Side-chain swaps in a nanobody against a DUF488 protein

The starting design was a nanobody modelled with all three binding loops (CDRs) against a largely helical face of a DUF488 domain-containing protein from Bacillota. Every structure and binding outcome here was computed rather than measured.

Target: MKGKLYLSYFAKLKQGKGKKISMAQFNPKWLKEGDIDLHLKELAPSRDLLLDYKYRKLSWDKYTERYLKQLNNFNRYKNGQLQTRSDLDRLLEYLDNGEDVTLYCFERNGEQCHRYILGDIIKRFGYEVGEI

Starting nanobody: QVQLQQSGGGLVQAGGSLRLSCAASGRNARFFQAGWFRQAPGKEREFVGGINAITLDKTYADSVRGRFTISRDDAKATVYLQMNSLKPEDTAVYYCATRSWSGSSNGERYYDIWGQGTQVTVSS

A model of the two together, with the target as the first chain:
């Protein structure tokens, strides 16, 4: 059976289930070694995208479009062979292997956050997605 | 392990419509990129259209733009090709294909799983 994805935020770190993965550009400074199993930085918006959103009045719709293109472009192929596996592919493999995963970023539940964009993608691929 | 099962082809008069289906089955069946290709007798296989599962962007060959529409039903792991205003020149074997990894290329060599093919014949 496939693992379940949980969307959450760092203030609820202790309530996370399964493999605990940061999808933030930078982890909180108070995070201790072992609190997070992995930091999948490719799942975070790029620094340029964040700056454009915060300081250049990029709309959420355009933010979403750029974030999706970012996620789509991390895999590399030469002559039909995968050269490196993206963080998105790694996430899906954990779920395919039956591992539950909790993803963390900073925004509280219900606030605009890239975790919900990713969560919608994962739902479209047929995985169960919840919120903690 | 993933297989693509095609359906929906057949014979239709010019000006008519057909809807092709492509269902993924097997362990971890899903589409990162779904594409439709076609091959007429004596011709090379050509790209018809594709849909990216991450961005939801759709791409069509010029010869079918405005007449063909790709859609998806993620719950059924199925991609559709709605073909309207069909012409005799659309007669071909149609193939669905998918890429099981993320990426944006539409090149035929980047599709790693192929359906069995479905004949579409458009009579004048």
């Amino acid at each position: 059976m496939k693992g379940k994805l949980y969307l959450s935020y760092f203030a609820k770190l202790k309530q996370g289930k399964g493999k605990k993965i940061s999808m933030a550009q930078f982890n909180p400074k108070w995070l201790k070694e072992g609190d997070i199993d992995l930091h999948l930085k490719e799942l975070a918006p790029s620094r340029d995208l964040l700056l454009d959103y915060k300081y250049r009045k990029l709309s959420w719709d355009k933010y979403t479009e750029r974030y999706l293109k970012q996620l789509n472009n991390f895999n590399r192929y030469k002559n039909g062979q995968l050269q490196t596996r993206s963080d998105l592919d790694r996430l899906l493999e954990y779920l395919d292997n039956g591992e539950d995963v909790t993803l963390y970023c900073f925004e509280r539940n219900g606030e605009q956050c890239h975790r919900y964009i990713l969560g919608d993608i994962i739902k479209r691929f047929g995985y169960e997605v919840g919120e903690i | 392990q993933v297989q693509l099962q095609q359906s929906g082809g057949g014979l239709v008069q010019a000006g008519g419509s057909l809807r092709l289906s492509c269902a993924a089955s097997g362990r971890n069946a899903r589409f990162f990129q779904a594409g439709w290709f076609r091959q007429a007798p004596g011709k090379e296989r050509e790209f018809v259209g594709g849909i990216n599962a991450i961005t939801l962007d759709k791409t069509y060959a010029d010869s079918v733009r405005g007449r063909f529409t790709i859609s998806r039903d993620d719950a059924k792991a199925t991609v559709y090709l709605q073909m309207n205003s069909l012409k005799p020149e659309d007669t071909a074997v149609y193939y669905c294909a998918t890429r099981s990894w993320s990426g944006s290329s539409n090149g035929e060599r980047y599709y790693d799983i192929w359906g069995q093919g479905t004949q579409v014949t458009v009579s004048s």

Numbering is sequential along each chain. In CDR1, R30 and F32 lay against target L92 and F125. In CDR2, I54 and T55 rested on target L68 and N72, while CDR3 reached target N72, N75 and Y77. Below, swapped residues belong to the nanobody and their contact partners to the target.

Round 1 combined L56Y and S104Y. L56 had leaned on R124, and S104 had grazed N72 and N73. Of the two designs, the better predicted binder was the starting one, which remained the baseline. Y56 hydrogen-bonded to R124 and Y104 met N72, contacts that do not explain the decline.

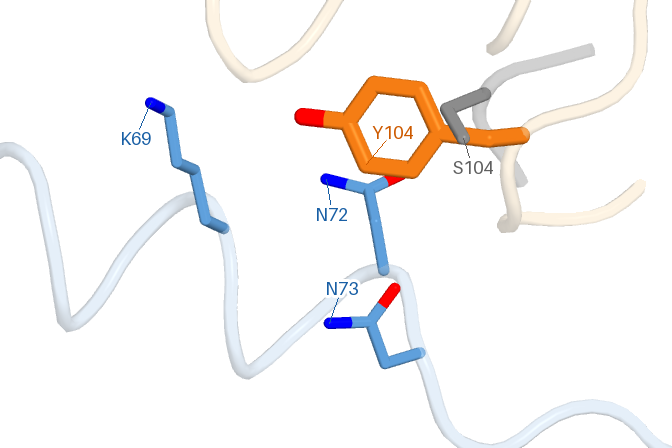
S104Y beside target K69, N72 and N73, with the old side chain gray, the new one orange and target residues blue. Here and below, any dashes link polar atoms that lie close in one sampled model; the description keeps to bonds found in a majority of the models.

Round 2 tried R30Q. Besides touching L92 and F125, R30 had formed a salt bridge with D96 and a hydrogen bond to Y127. The predicted verdict was impaired binding. The pose shifted and Q30 kept only the Y127 bond, suggesting that arginine's charge and long stem mattered.

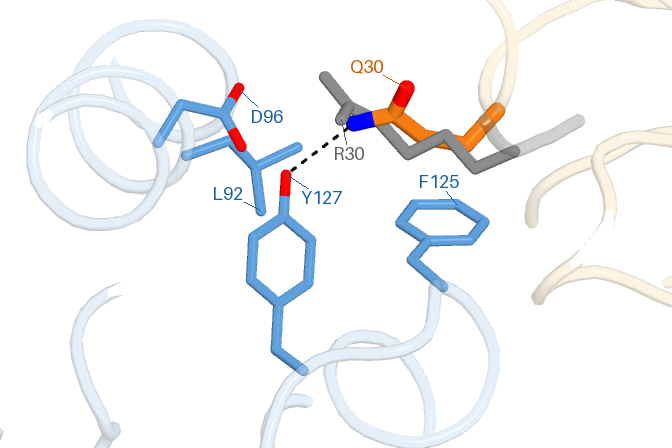
R30Q among target L92, D96, F125 and Y127.

Round 3 paired A53G with W101Y. A53 had touched F125 and made a backbone hydrogen bond to R124, while W101 had skimmed N75, Y77 and D89. In the model, this looked like an improvement, and it became the baseline. G53 kept the backbone bond, and Y101 settled against L82, R85 and D89, hydrogen-bonding to R85. Nanobody R27 and S104 gained hydrogen bonds to N97 and N73, respectively. The smaller, hydroxyl-bearing ring may have suited this partly polar patch, although neither swap was tested alone.

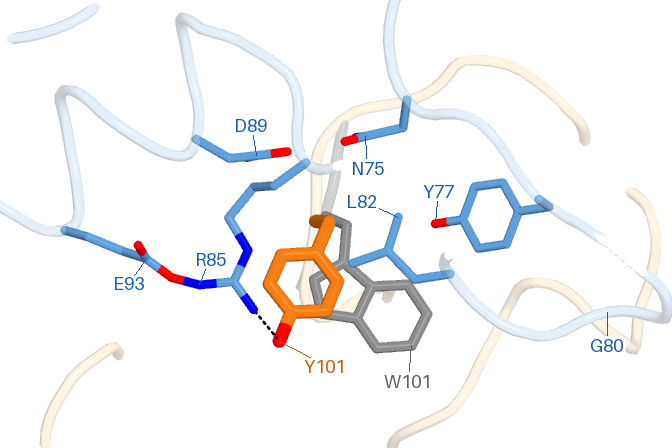
W101Y near target Y77, L82, R85 and D89.

Round 4 introduced S104T, where serine had hydrogen-bonded to N73. Between baseline and variant, neither was predicted to bind better, so the baseline stayed. T104 rested on N72 instead, suggesting that the N73 bond was dispensable.

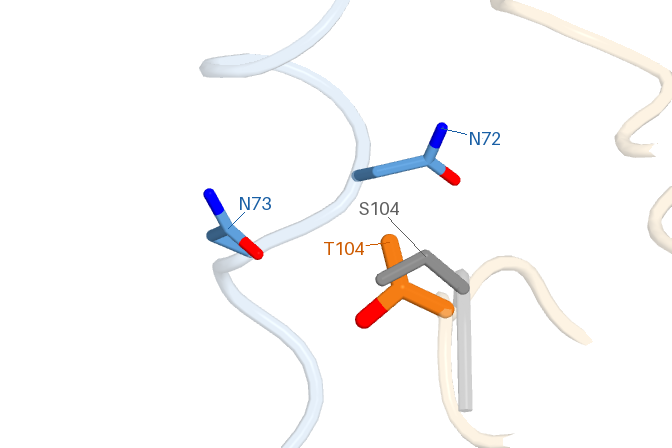
S104T beside target N72 and N73.

Round 5 tested G53R, where glycine had bonded to R124 through its backbone. The computed verdict was a poorer binder. R53 kept that bond, reached N73 and F74, and formed a salt bridge with D89. However, the pose shifted, and nanobody R30 left L92 and F125 and approached the like-charged K2. Accommodating the long side chain probably cost more than it gained.

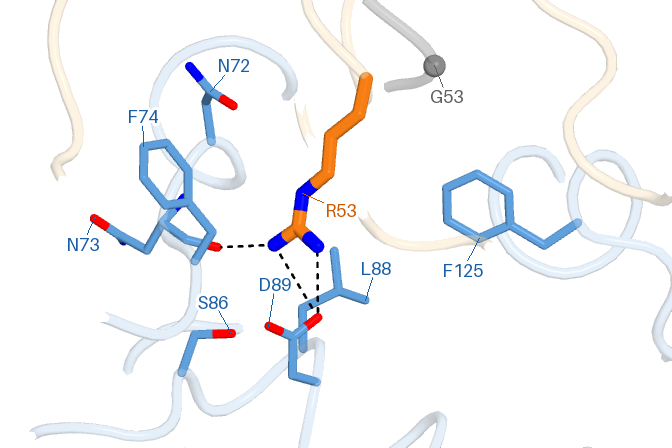
G53R near target N73, F74, D89 and F125.

Round 6 made the swap I54F. I54 had nestled among L68, N72, L88 and I121, with a backbone bond to R124. Of the two, the baseline was the better predicted binder. F54 exchanged L68 for F125, nanobody R30 and T55 lost packing contacts, and nanobody R72 neared the positive target R124. The rigid ring may have fitted this hydrophobic patch less well than branched isoleucine.

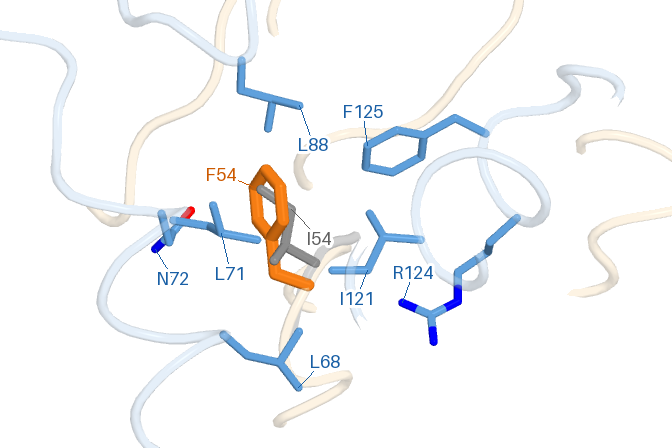
I54F among target L68, L88, I121 and F125.

Round 7 combined N28R and I54Y. N28 had touched D96, and I54 had occupied the patch around L68, L88 and I121. The mutant looked like a large step backward in predicted binding. No reliable pose emerged, so contacts cannot explain it. Round 6 makes the ring at 54 a suspect, but N28R may have contributed.

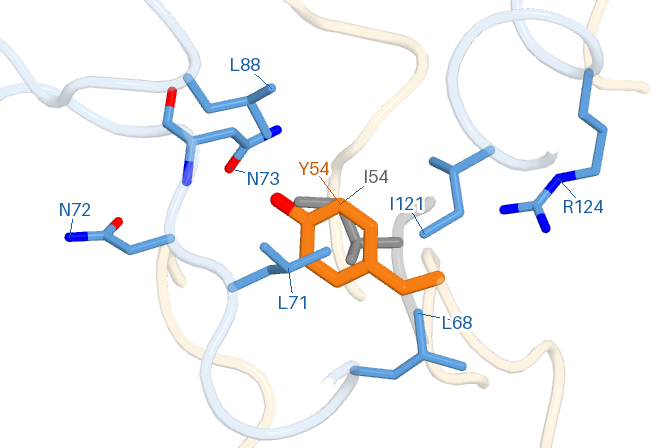
I54Y near target L68, N72, L88 and I121.

Round 8 paired T55W with G103L. T55 had rested on L68 and K69, and the G103 backbone had bonded to N72. Of the two designs, the baseline was predicted to bind far better. The variant could not be placed with confidence. Added bulk at either position, or lost glycine flexibility, might have been responsible.

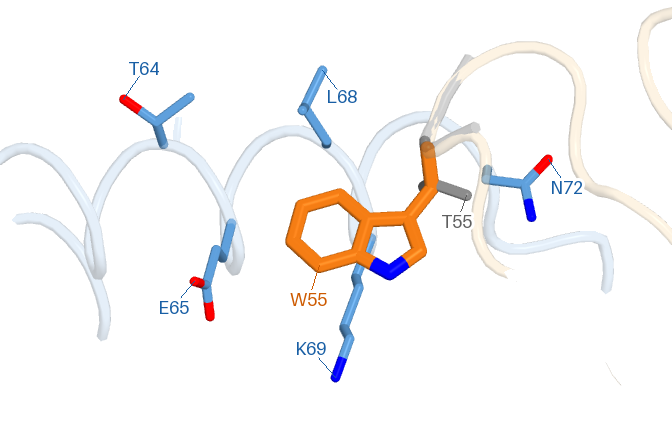
T55W near target E65, L68, K69 and N72.

Round 9 tried G53T, replacing the glycine whose backbone bonded to R124. The predicted verdict was an equivalent binder, and glycine stayed. T53 kept the bond and lay against R124 and F125, while nanobody R27 lost its bonds to D96 and N97 and I54 left L88. Gains and losses apparently balanced.

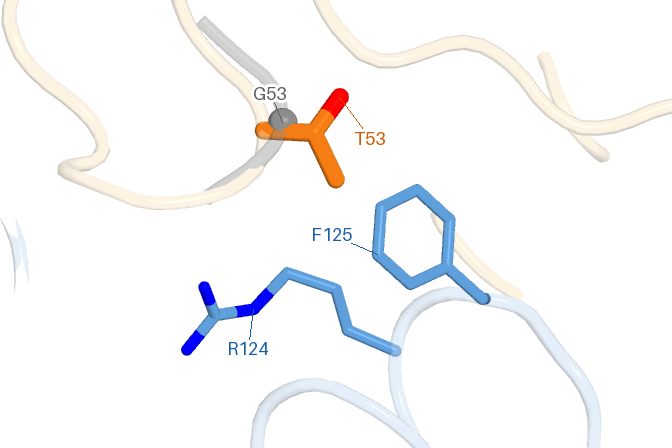
G53T beside target R124 and F125.

Round 10 combined R30S and I54A. R30 had engaged L92, D96, F125 and Y127, and I54 the patch around L68, L88 and I121. Computationally, this looked like a major setback. No dependable pose was found. Shortening both side chains plausibly removed a salt bridge and much hydrophobic contact, though their separate costs are unknown.

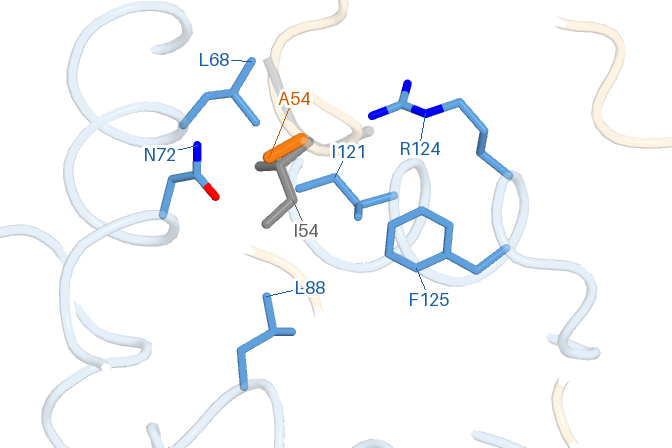
I54A, laid onto the baseline's pose, among target L68, L88, I121 and F125.

Round 11 paired Y101G with G103N. Y101 had contacted L82, R85 and D89, and the G103 backbone had bonded to N72. Between the two, prediction favored the baseline. Both new residues merely brushed the target, and nanobody S102 lost its hydrogen bonds to N75. Losing the ring, the glycine at 103, or both probably unsettled CDR3.

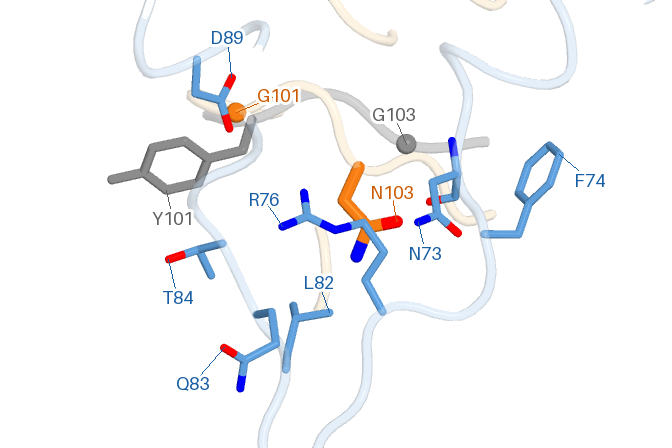
Y101G and G103N near target N73, L82, T84 and D89.

Round 12 introduced F32L, where phenylalanine had pressed against L92 and F125. The predicted verdict was an improved binder, which became the baseline. L32 retained only F125, so its contacts do not explain the gain. Perhaps a smaller hydrophobic residue let its neighbors settle more comfortably.

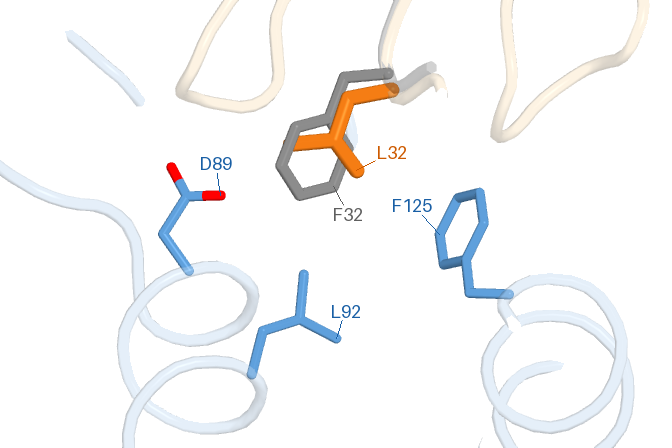
F32L near target D89, L92 and F125.

Round 13 repeated I54F on this baseline, where I54 touched L68, N72, L88, I121 and F125. The modelled mutant again looked like a step backward. F54 traded L68 for L71, and nanobody S102 and G103 lost their bonds to N75 and N72. Phenylalanine had now twice given up L68 and disturbed other contacts, pointing to a mismatch in shape.

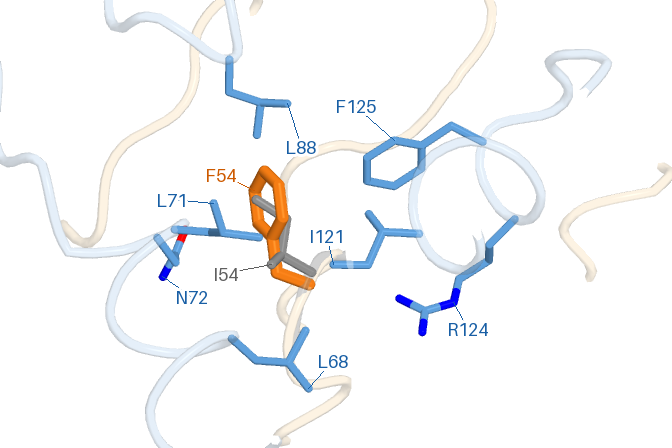
I54F among target L68, L71, L88, I121 and F125.

Round 14 tested S104D, replacing the serine bonded to N73. Neither design was the better predicted binder, and serine stayed. Like threonine, D104 lay against N72, suggesting tolerance for small polar residues, even a charged one.

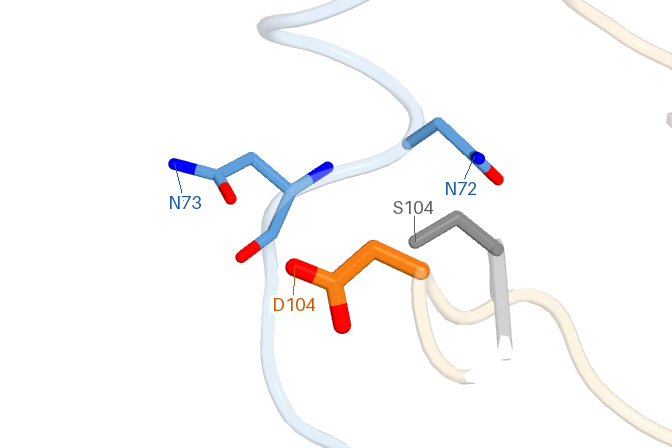
S104D beside target N72 and N73.

Round 15 combined G53Q and Y101Q. The G53 backbone had bonded to R124, and Y101 had covered L82, R85 and D89. The computed verdict was severely impaired binding. Q53 kept the bond and touched F125, but Q101 held only D89. Nanobody I54 also lost L68, and framework D74 lost R124. The missing ring is a plausible cause, although G53Q may share the blame.

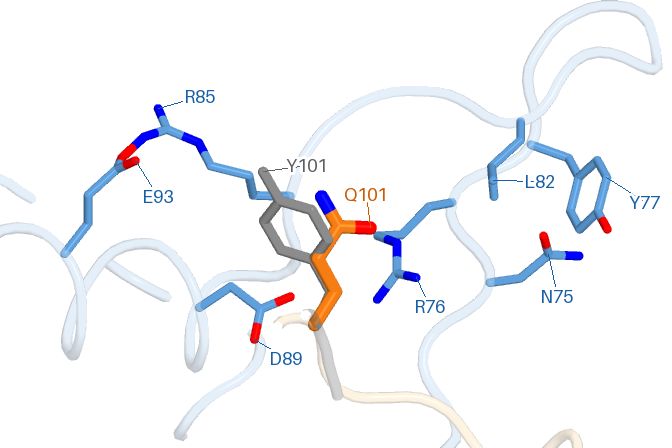
Y101Q near target Y77, L82, R85 and D89.

The best design came from round 12 and carried F32L, A53G and W101Y. It was predicted to bind far better than the start, with moderate confidence in its modelled interface.

Final nanobody: QVQLQQSGGGLVQAGGSLRLSCAASGRNARFLQAGWFRQAPGKEREFVGGINGITLDKTYADSVRGRFTISRDDAKATVYLQMNSLKPEDTAVYYCATRSYSGSSNGERYYDIWGQGTQVTVSS

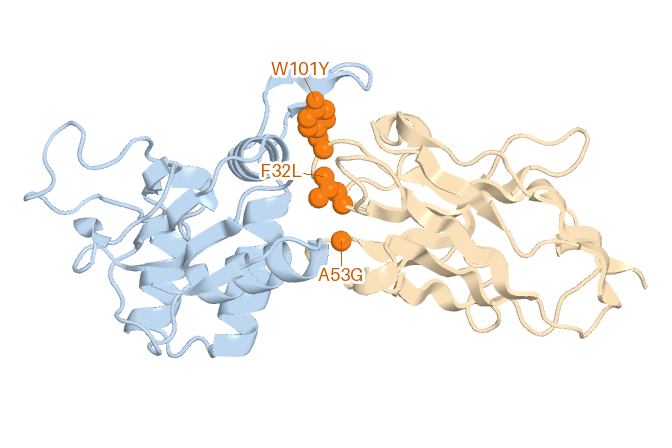
The final complex, with the target pale blue, the nanobody pale orange and the changed side chains as orange spheres.

Against this target, the predictions favor an anchor in each nanobody loop: arginine at 30 to pair with target D96 and lie across L92 and F125, isoleucine at 54 for the hydrophobic patch of L68, L88 and I121, and tyrosine at 101 against L82, R85 and D89, though that tyrosine was judged only in paired swaps. They prefer leucine to phenylalanine at 32, and accept glycine or threonine at 53 and small polar residues at 104. They argue against shorter, neutral residues at 30, arginine at 53 and aromatic rings at 54, and, less certainly, against added bulk at 55 or 103.